Editing a nanobody against an unannotated Actinomycetes protein

Target sequence: MRESKTAESQKTPRSRLLADAATLIIAKHGSRGLTHRAVDNATNLPEGSTSNLFRTRADLMSAVLNAHVERELAIMDSVGAMDSVGTIDEAASLIATVIESLASAESLHLTTARYEIYLEGLRQEPFQVLIAQVRTRFLAIGVGLLNDLNLPSDDYIATGLVSLVEGLTANQVFHSGAALNKKDLKALITAFLNSLKTI

Starting nanobody sequence: QVQLVESGGGLVQPRGSLRLSCAASGFTIDRYAISWYRQAPGKEREMVSTILNNDSFTNYSDSVKGRFTISRDNAKNTVYLHMNSLKPEDTAVYYCNAFRYGPGPWGQGTQVTVSS

Predicted complex (target, then binder):
Amino acid sequence: MRESKTAESQKTPRSRLLADAATLIIAKHGSRGLTHRAVDNATNLPEGSTSNLFRTRADLMSAVLNAHVERELAIMDSVGAMDSVGTIDEAASLIATVIESLASAESLHLTTARYEIYLEGLRQEPFQVLIAQVRTRFLAIGVGLLNDLNLPSDDYIATGLVSLVEGLTANQVFHSGAALNKKDLKALITAFLNSLKTI
Amino acid sequence: QVQLVESGGGLVQPRGSLRLSCAASGFTIDRYAISWYRQAPGKEREMVSTILNNDSFTNYSDSVKGRFTISRDNAKNTVYLHMNSLKPEDTAVYYCNAFRYGPGPWGQGTQVTVSS
Repeated sequence: MRESKTAESQKTPRSRLLADAATLIIAKHGSRGLTHRAVDNATNLPEGSTSNLFRTRADLMSAVLNAHVERELAIMDSVGAMDSVGTIDEAASLIATVIESLASAESLHLTTARYEIYLEGLRQEPFQVLIAQVRTRFLAIGVGLLNDLNLPSDDYIATGLVSLVEGLTANQVFHSGAALNKKDLKALITAFLNSLKTI
Repeated sequence: QVQLVESGGGLVQPRGSLRLSCAASGFTIDRYAISWYRQAPGKEREMVSTILNNDSFTNYSDSVKGRFTISRDNAKNTVYLHMNSLKPEDTAVYYCNAFRYGPGPWGQGTQVTVSS
């Protein structure tokens, strides 16, 4: 019983607190600002508290990325049950909601931190491995969605869908003065999904 | 009644082979991505391999790439992990997890021990 939940349930309240603090540090100061001491200070914990749970800086970065994935999955769970997406309209509404949530004030720190980590990953092999693991989870979600809609789910198509969502999210974050409203996000996603019917 | 059951673990000599099974009941595995994870004593659980629900994408951690192969048999509602060239470092409890949109079921785990 305990063993079947180890990856998800071993996130202790302290480990979550430290990961959240690390995310804020990265979002505000970039990846250079992330140190074990900075996290201990930000959480008002004794020196060494962060290294007890996350031995290396790469472990901290991994915790930040994993927290981002968990939050995105929780958003999907909250707006649509795994078995409830049956139409393109429903799928487009779900995706538009996820994009709005990721670009919201509540989530901006996690989304900003993700971009910082991806840039770091271009330069450091351990982060490339982590990014690939996270991307595999997003691809699985995309394939599942396409399968539920009876649309093609080949690797390049799933990559296209994930990339569209990532690009629209980046627009909302980096170009807030030109941010698309939910209606227009939904319209673009709907057009993309409908175009897959002819492949 | 949604459940995953791992099997096929055991004691094996270095450079030996094992095949682990992840059998699903209460749902059809063809709609889910399946990941194998492992956890050695005193270590964090780590991802080993994933097979997507379109059968065209597989992913492996660097530590097992070239030695392990993940496969799916939808008729038996089962995912396999073929482990070759086993090393003492592969000693762990191996778990499978199914997911599609969010977290799905985990199995109870199966112990793999590679003697040193």

The site on this bacterial protein is mostly helical, centred on the target stretch from Gln133 to Asp148. The nanobody's CDR2 lies along target Thr136, Ala140 and Val143, while its CDR3 reaches Leu73, Met76 and Met82. Binder Arg31, Arg100 and Tyr101 all converge on target Asp148.

Residues are numbered sequentially along each chain, without an antibody numbering scheme. All structures and binding effects here are computed and would need confirming by experiment. Each mutant is compared with the parent, the best design so far.

1. Good or bad for predicted binding: Y32W+N53T? Result: Neither good nor bad. Binder position 32, in CDR1, makes no lasting contact as tyrosine or tryptophan. In CDR2, Asn53 rests against target Val143, whereas Thr53 hydrogen-bonds to target Asn147. Trading one contact for another may leave little net gain. The starting design remains the parent.

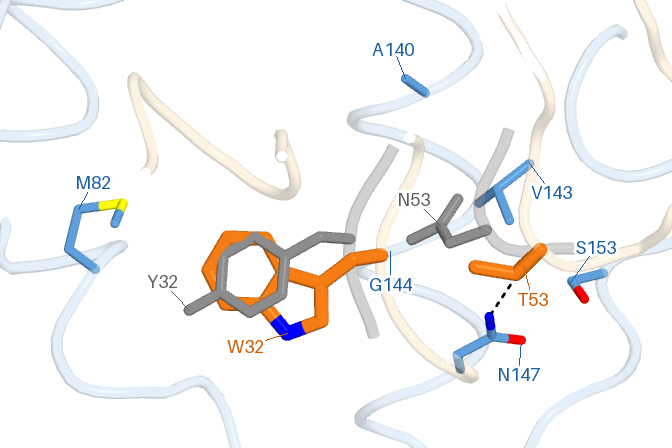
N53T+Y32W near target Met82, Val143 and Asn147, with old side chains gray, new ones orange and target residues blue. These views use one predicted model apiece and draw its polar contacts as dashes; the text counts only contacts that most of the models share.

2. Is N59L+Y101H expected to be affinity-enhancing or affinity-reducing? Result: Expected to be reducing. The mutant cannot be placed reliably on the target. Leucine cannot keep binder Asn59's hydrogen bond to target Thr136. In CDR3, Tyr101 lies against target Met76, Met82, Gly144 and Leu145 and hydrogen-bonds to Asp148; the smaller, more polar histidine may fill that space poorly. Either edit could be responsible, and both are dropped.

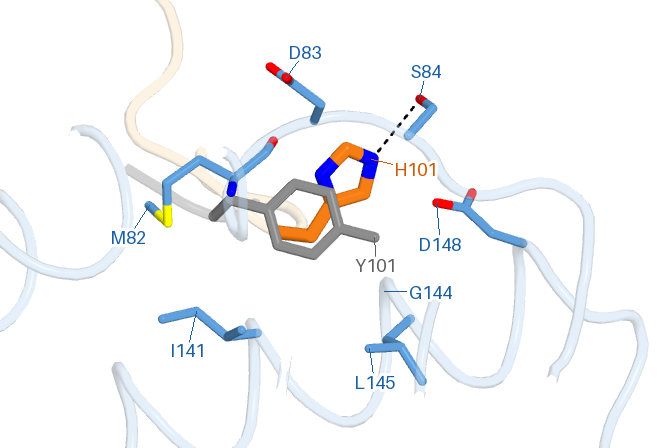
Y101H among target Met82, Gly144, Leu145 and Asp148.

3. Does binding get worse or better with Y32W+P103R? Result: Better, most likely. Trp32 again finds no stable partner. In CDR3, Pro103's contact with target Leu73 gives way to Arg103, which forms a salt bridge with target Asp77 and leans on Met82. Arginine's charged tip and long aliphatic stem suit this mixed surface, a plausible source of the gain, though neither edit is tried alone. This mutant becomes the parent.

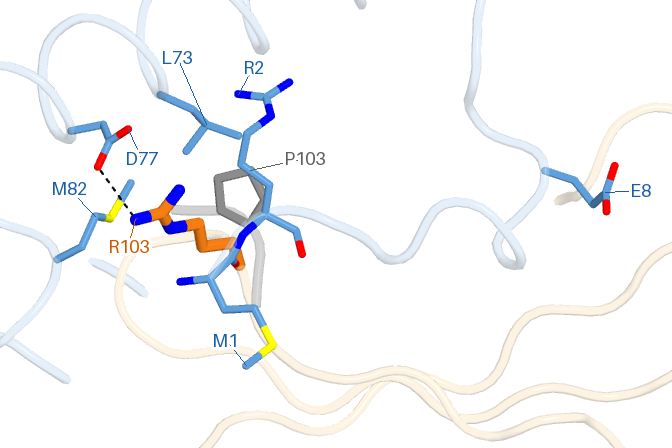
P103R with target Leu73, Asp77 and Met82.

4. Good or bad for predicted binding: N53T+F99I+G104E? Result: Good, by a large margin. Thr53 hydrogen-bonds to target Asn147, which Asn53 only grazed. In CDR3, Ile99 meets target Ile141, whereas Phe99 sat on Ala140. Gly104 offered almost nothing, but Glu104 lies against target Leu73 and pairs with Arg137. The nanobody also shifts, bringing its Trp32 onto target Met82 and its Ala33 onto Ala140, while its Asn54 loses a hydrogen bond to target Asp155. Closer nonpolar fit and complementary charge probably both help, but the credit cannot be divided. All three edits pass into the new parent.

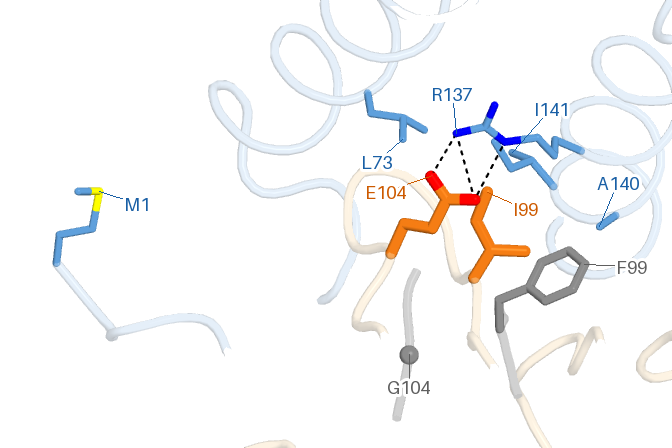
F99I+G104E with target Leu73, Arg137, Ala140 and Ile141.

5. Is R31K+I99D+E104S expected to be affinity-enhancing or affinity-reducing? Result: Expected to be strongly reducing. No dependable complex emerges. Lys31 keeps the charge that paired Arg31 with target Asp148, but Asp99 would put a charge beside nonpolar target Ile141, and Ser104 cannot form a salt bridge with target Arg137. The parent stays.

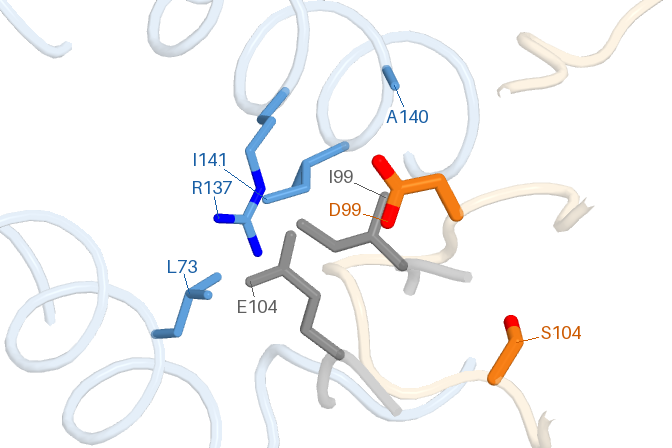
I99D+E104S near target Leu73, Arg137 and Ile141.

6. Does binding get worse or better with L52G+I99P+P105Y? Result: Much worse, most likely. The mutant's position is uncertain. Glycine removes the CDR2 side chain covering target Ala140 and Val143. Proline replaces the binder's contact with target Ile141 and may distort CDR3, while tyrosine adds bulk where Pro105 only brushed target Thr6. None is kept.

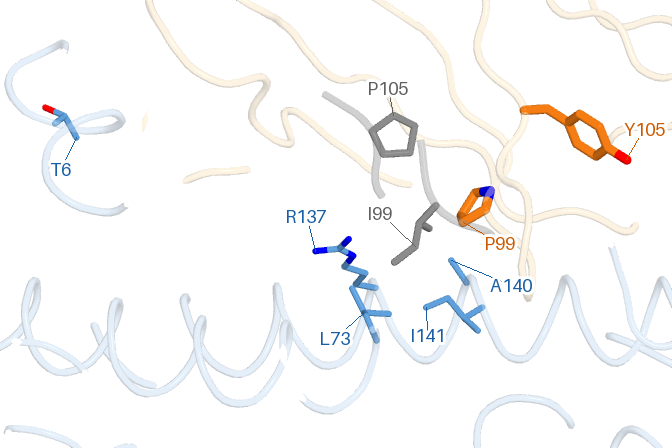
I99P+P105Y with target Thr6, Ala140 and Ile141.

7. Good or bad for predicted binding: L52G+T53S+I99F? Result: Very bad. No trustworthy arrangement is found. Binder Leu52's nonpolar contacts are again removed, although serine retains a hydroxyl that could reach target Asn147. Phe99 was accommodated in earlier designs but may fit the shifted interface less well. The parent is unchanged.

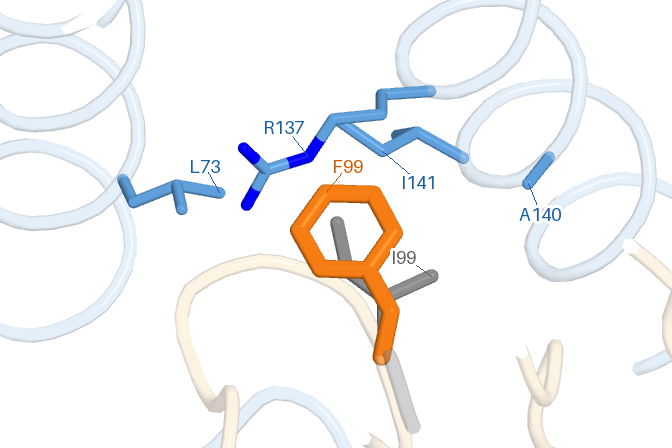
I99F near target Arg137, Ala140 and Ile141.

8. Is S56R+T58I expected to be affinity-enhancing or affinity-reducing? Result: Expected to be reducing. Neither CDR2 position holds a consistent contact in the parent. Arg56 only skims target Asp154, forming no salt bridge, and Ile58 finds no partner. Binder Phe57 even gains a contact with target Leu139, so the contacts do not explain the decline. Both edits are discarded.

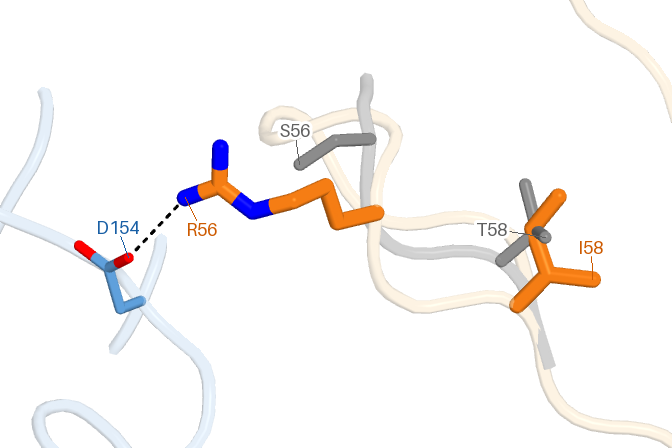
S56R+T58I with target Asp154.

9. Does binding get worse or better with R31K+L52D? Result: Far worse, most likely. The complex is poorly defined. Aspartate is costly to strip of water, and target Ala140 and Val143, which Leu52 covered, offer it no compensating charge. Lysine may also reproduce Arg31's pairing with target Asp148 imperfectly. We keep the parent.

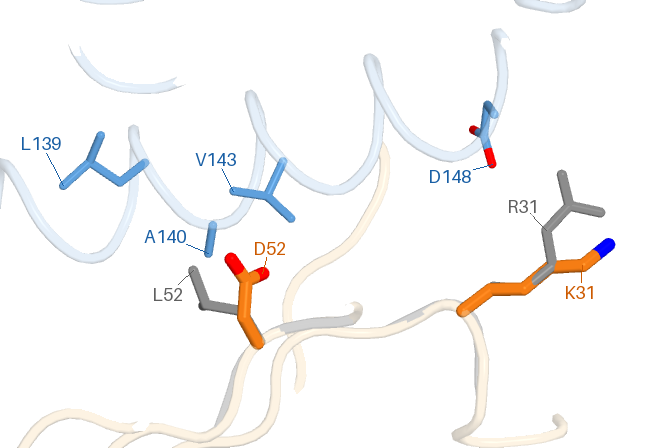
L52D+R31K laid onto the parent's pose, with target Ala140, Val143 and Asp148.

10. Good or bad for predicted binding: A33G+G102R+E104D? Result: Very bad. The mutant has no convincing placement. Gly33 lacks the methyl group that met target Ala140. Binder Gly102 passes close to target Leu73, Met76 and Asp77, where arginine may not fit despite the nearby acid. Asp104, one carbon shorter than glutamate, may struggle to reach target Arg137. The parent stands.

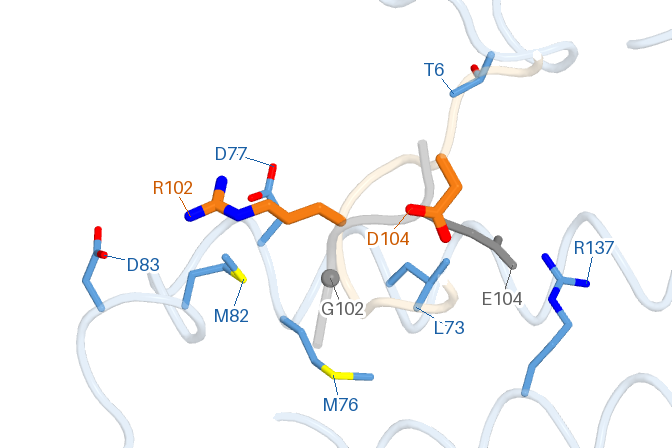
G102R+E104D laid onto the parent's pose, near target Leu73, Asp77 and Arg137.

11. Is N54W+Y101L+P105Y expected to be affinity-enhancing or affinity-reducing? Result: Expected to be sharply reducing. No reliable binding mode appears. The parent's Tyr101 nestles among target Ala81, Met82, Val85, Leu94 and Leu145 and hydrogen-bonds to Asp148; leucine has neither its reach nor its hydroxyl. Bulky Trp54 probably disrupts Asn54's hydrogen bond to the target Ser153 backbone, and Tyr105 enlarges a marginal position. Nothing carries forward.

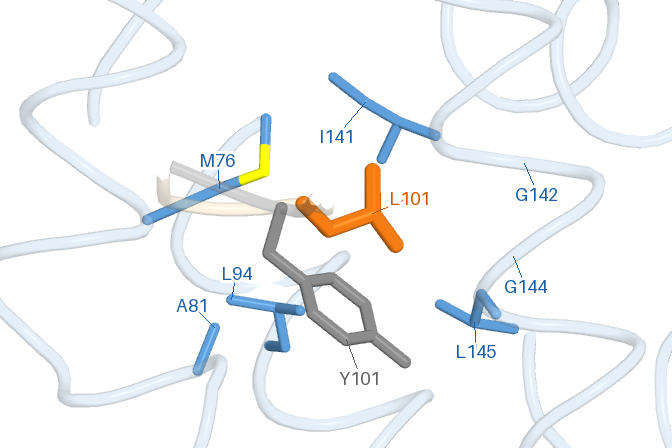
Y101L laid onto the parent's pose, with target Ala81, Leu94 and Leu145.

12. Does binding get worse or better with L52P+R100N? Result: Considerably worse, most likely. Where this mutant sits is unclear. Binder Arg100 lies on target Met82 and pairs with Asp148, a double role that short, neutral asparagine is unlikely to fill. Proline shortens the nonpolar side chain at 52 and may bend CDR2. The parent is retained.

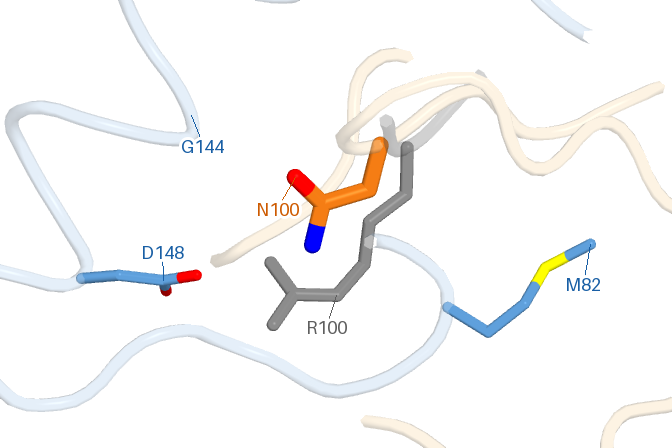
R100N with target Met82, Gly144 and Asp148.

13. Good or bad for predicted binding: R31H+L52P+T53A? Result: Very bad. Again the placement is doubtful. Mostly uncharged histidine is a poor substitute for Arg31 opposite target Asp148, and alanine lacks Thr53's hydroxyl for target Asn147. Binder Leu52 is lost too, so three contacts are threatened together. The edits are set aside.

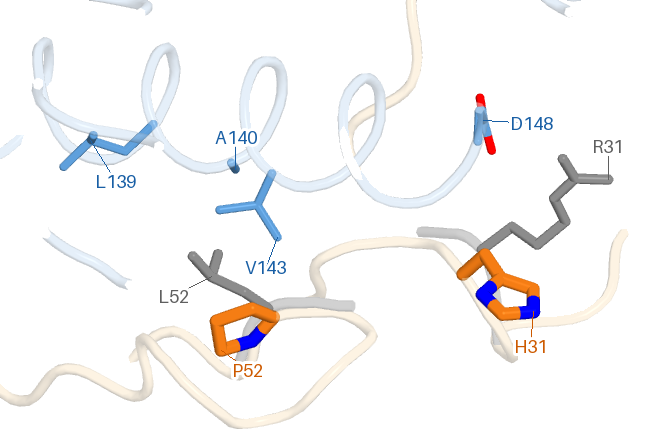
R31H+L52P laid onto the parent's pose, near target Ala140, Val143 and Asp148.

14. Is F57H+R100S+Y101L expected to be affinity-enhancing or affinity-reducing? Result: Expected to be strongly reducing. The nanobody settles in a different orientation. Its His57 keeps Phe57's contact with target Asp155 and adds a hydrogen bond. However, Ser100 touches target Gly144 in place of Met82 and Asp148, and Leu101 keeps none of the tyrosine's contacts. One new bond apparently cannot repay those CDR3 losses. The parent stays.

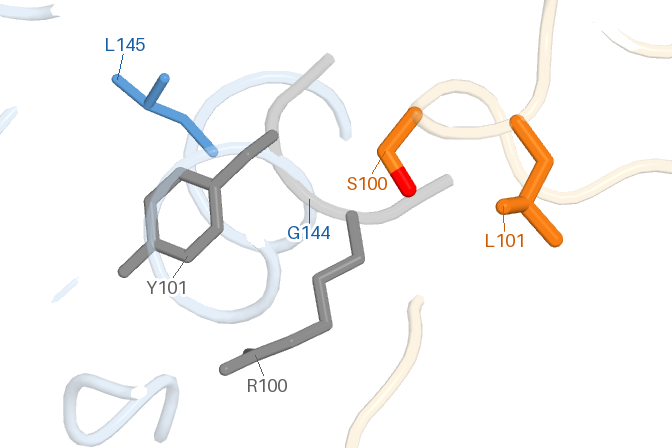
Y101L+R100S near target Gly144 and Leu145, with the parent laid onto the new pose.

15. Does binding get worse or better with F57Y+I99F+R103G? Result: Much worse, most likely. No credible complex is obtained. Gly103 gives up both the salt bridge to target Asp77 and the side-chain contact with Met82. Phe99 may crowd target Ile141, while Tyr57 merely adds a hydroxyl near target Asp155. Their effects cannot be separated, and none is adopted.

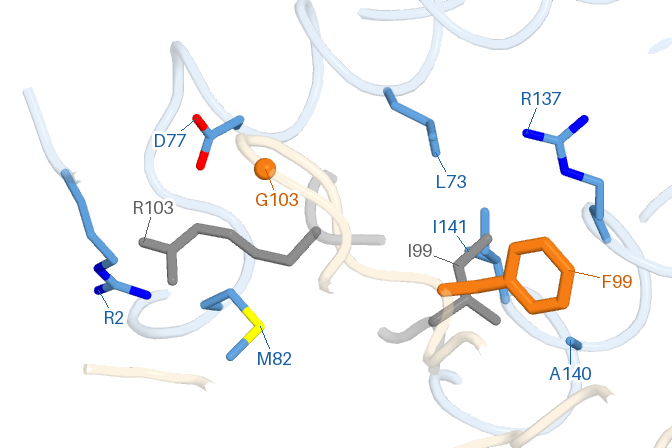
I99F+R103G laid onto the parent's pose, with target Asp77, Met82 and Ile141.

16. Good or bad for predicted binding: R31K+R103G+E104D? Result: Very bad. The docking is unresolved. These edits alter the binder's salt bridges to target Asp148, Asp77 and Arg137, respectively. The middle one is removed outright, and the others keep their charge on shorter side chains that may reach less well. The parent holds.

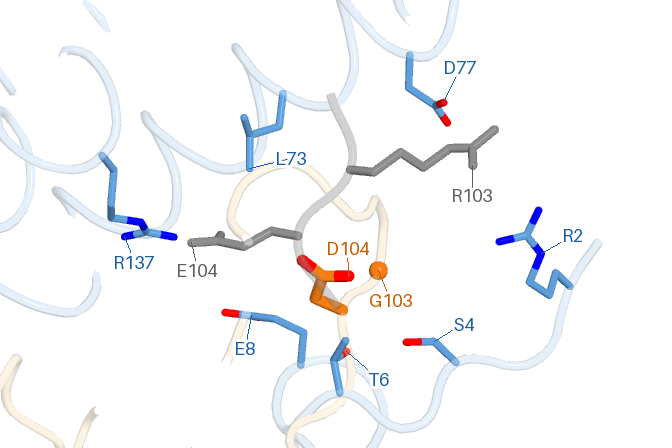
R103G+E104D laid onto the parent's pose, near target Leu73, Asp77 and Arg137.

17. Is S56T+R103K expected to be affinity-enhancing or affinity-reducing? Result: Expected to be neither. Thr56, like serine, has no persistent partner. Lys103 preserves both the salt bridge to target Asp77 and the contact with Met82, suggesting that either long, positive side chain serves here. With no clear gain, the parent is kept.

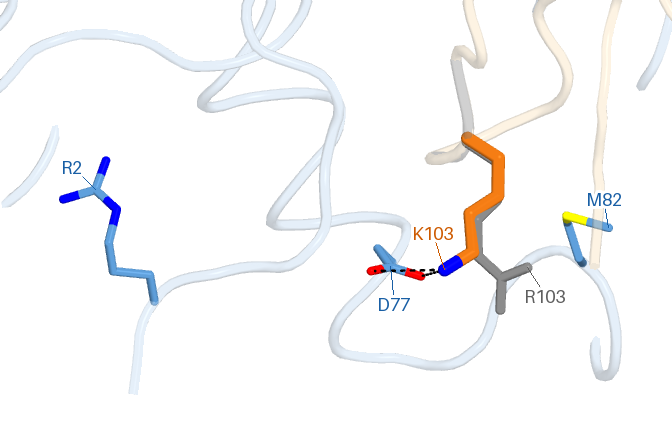
R103K with target Asp77 and Met82.

18. Does binding get worse or better with N54M+G102L? Result: Far worse, most likely. The mutant cannot be positioned with confidence. Methionine could cover target Val143 but cannot replace Asn54's hydrogen bond to the target Ser153 backbone. Leu102, like arginine earlier, may crowd target Leu73, Met76 and Asp77. Neither edit is kept.

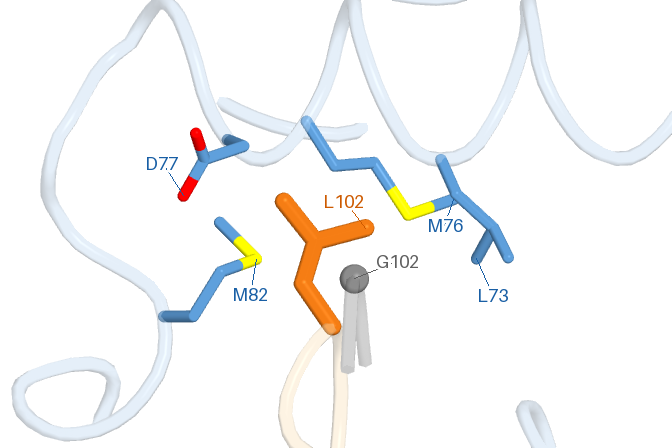
G102L beside target Leu73, Met76 and Asp77.

The best design overall is mutant 4, carrying Y32W+N53T+F99I+P103R+G104E. It is predicted to bind far better than the start, with a confidently modelled interface, although binder Glu44 sits near the like-charged target Asp59.

Final nanobody sequence: QVQLVESGGGLVQPRGSLRLSCAASGFTIDRWAISWYRQAPGKEREMVSTILTNDSFTNYSDSVKGRFTISRDNAKNTVYLHMNSLKPEDTAVYYCNAIRYGREPWGQGTQVTVSS

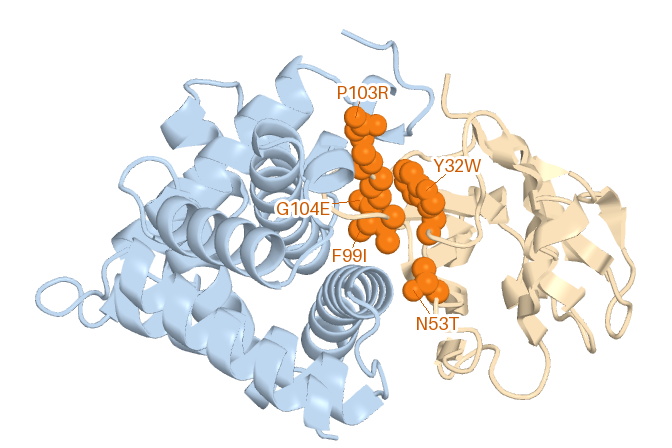
The whole final complex, with the target pale blue, the binder pale orange and side chains that differ from the start as orange spheres.

What does this target want? The predictions favor nonpolar contacts supported by matched charges, though edits always come in groups, so individual roles are inferred. Binder Tyr101 supplies a large ring for the pocket around target Met82 and Leu145, plus a hydrogen bond to Asp148. Binder Leu52 and Ala33 cover target Ala140, Ile99 meets Ile141, and Trp32 rests on Met82.

Around these, the predictions favor binder arginines at 31 and 100 for target Asp148, arginine or lysine at 103 for Asp77, and glutamate at 104 for Arg137. Compact polar side chains at binder 53 and 54 reach target Asn147 and the Ser153 backbone. They disfavor charge or proline at binder 52 and 99, glycine at 52, a smaller residue at 101, bulk in place of Gly102, and shortening or removing the charged side chains at 31, 100 and 104.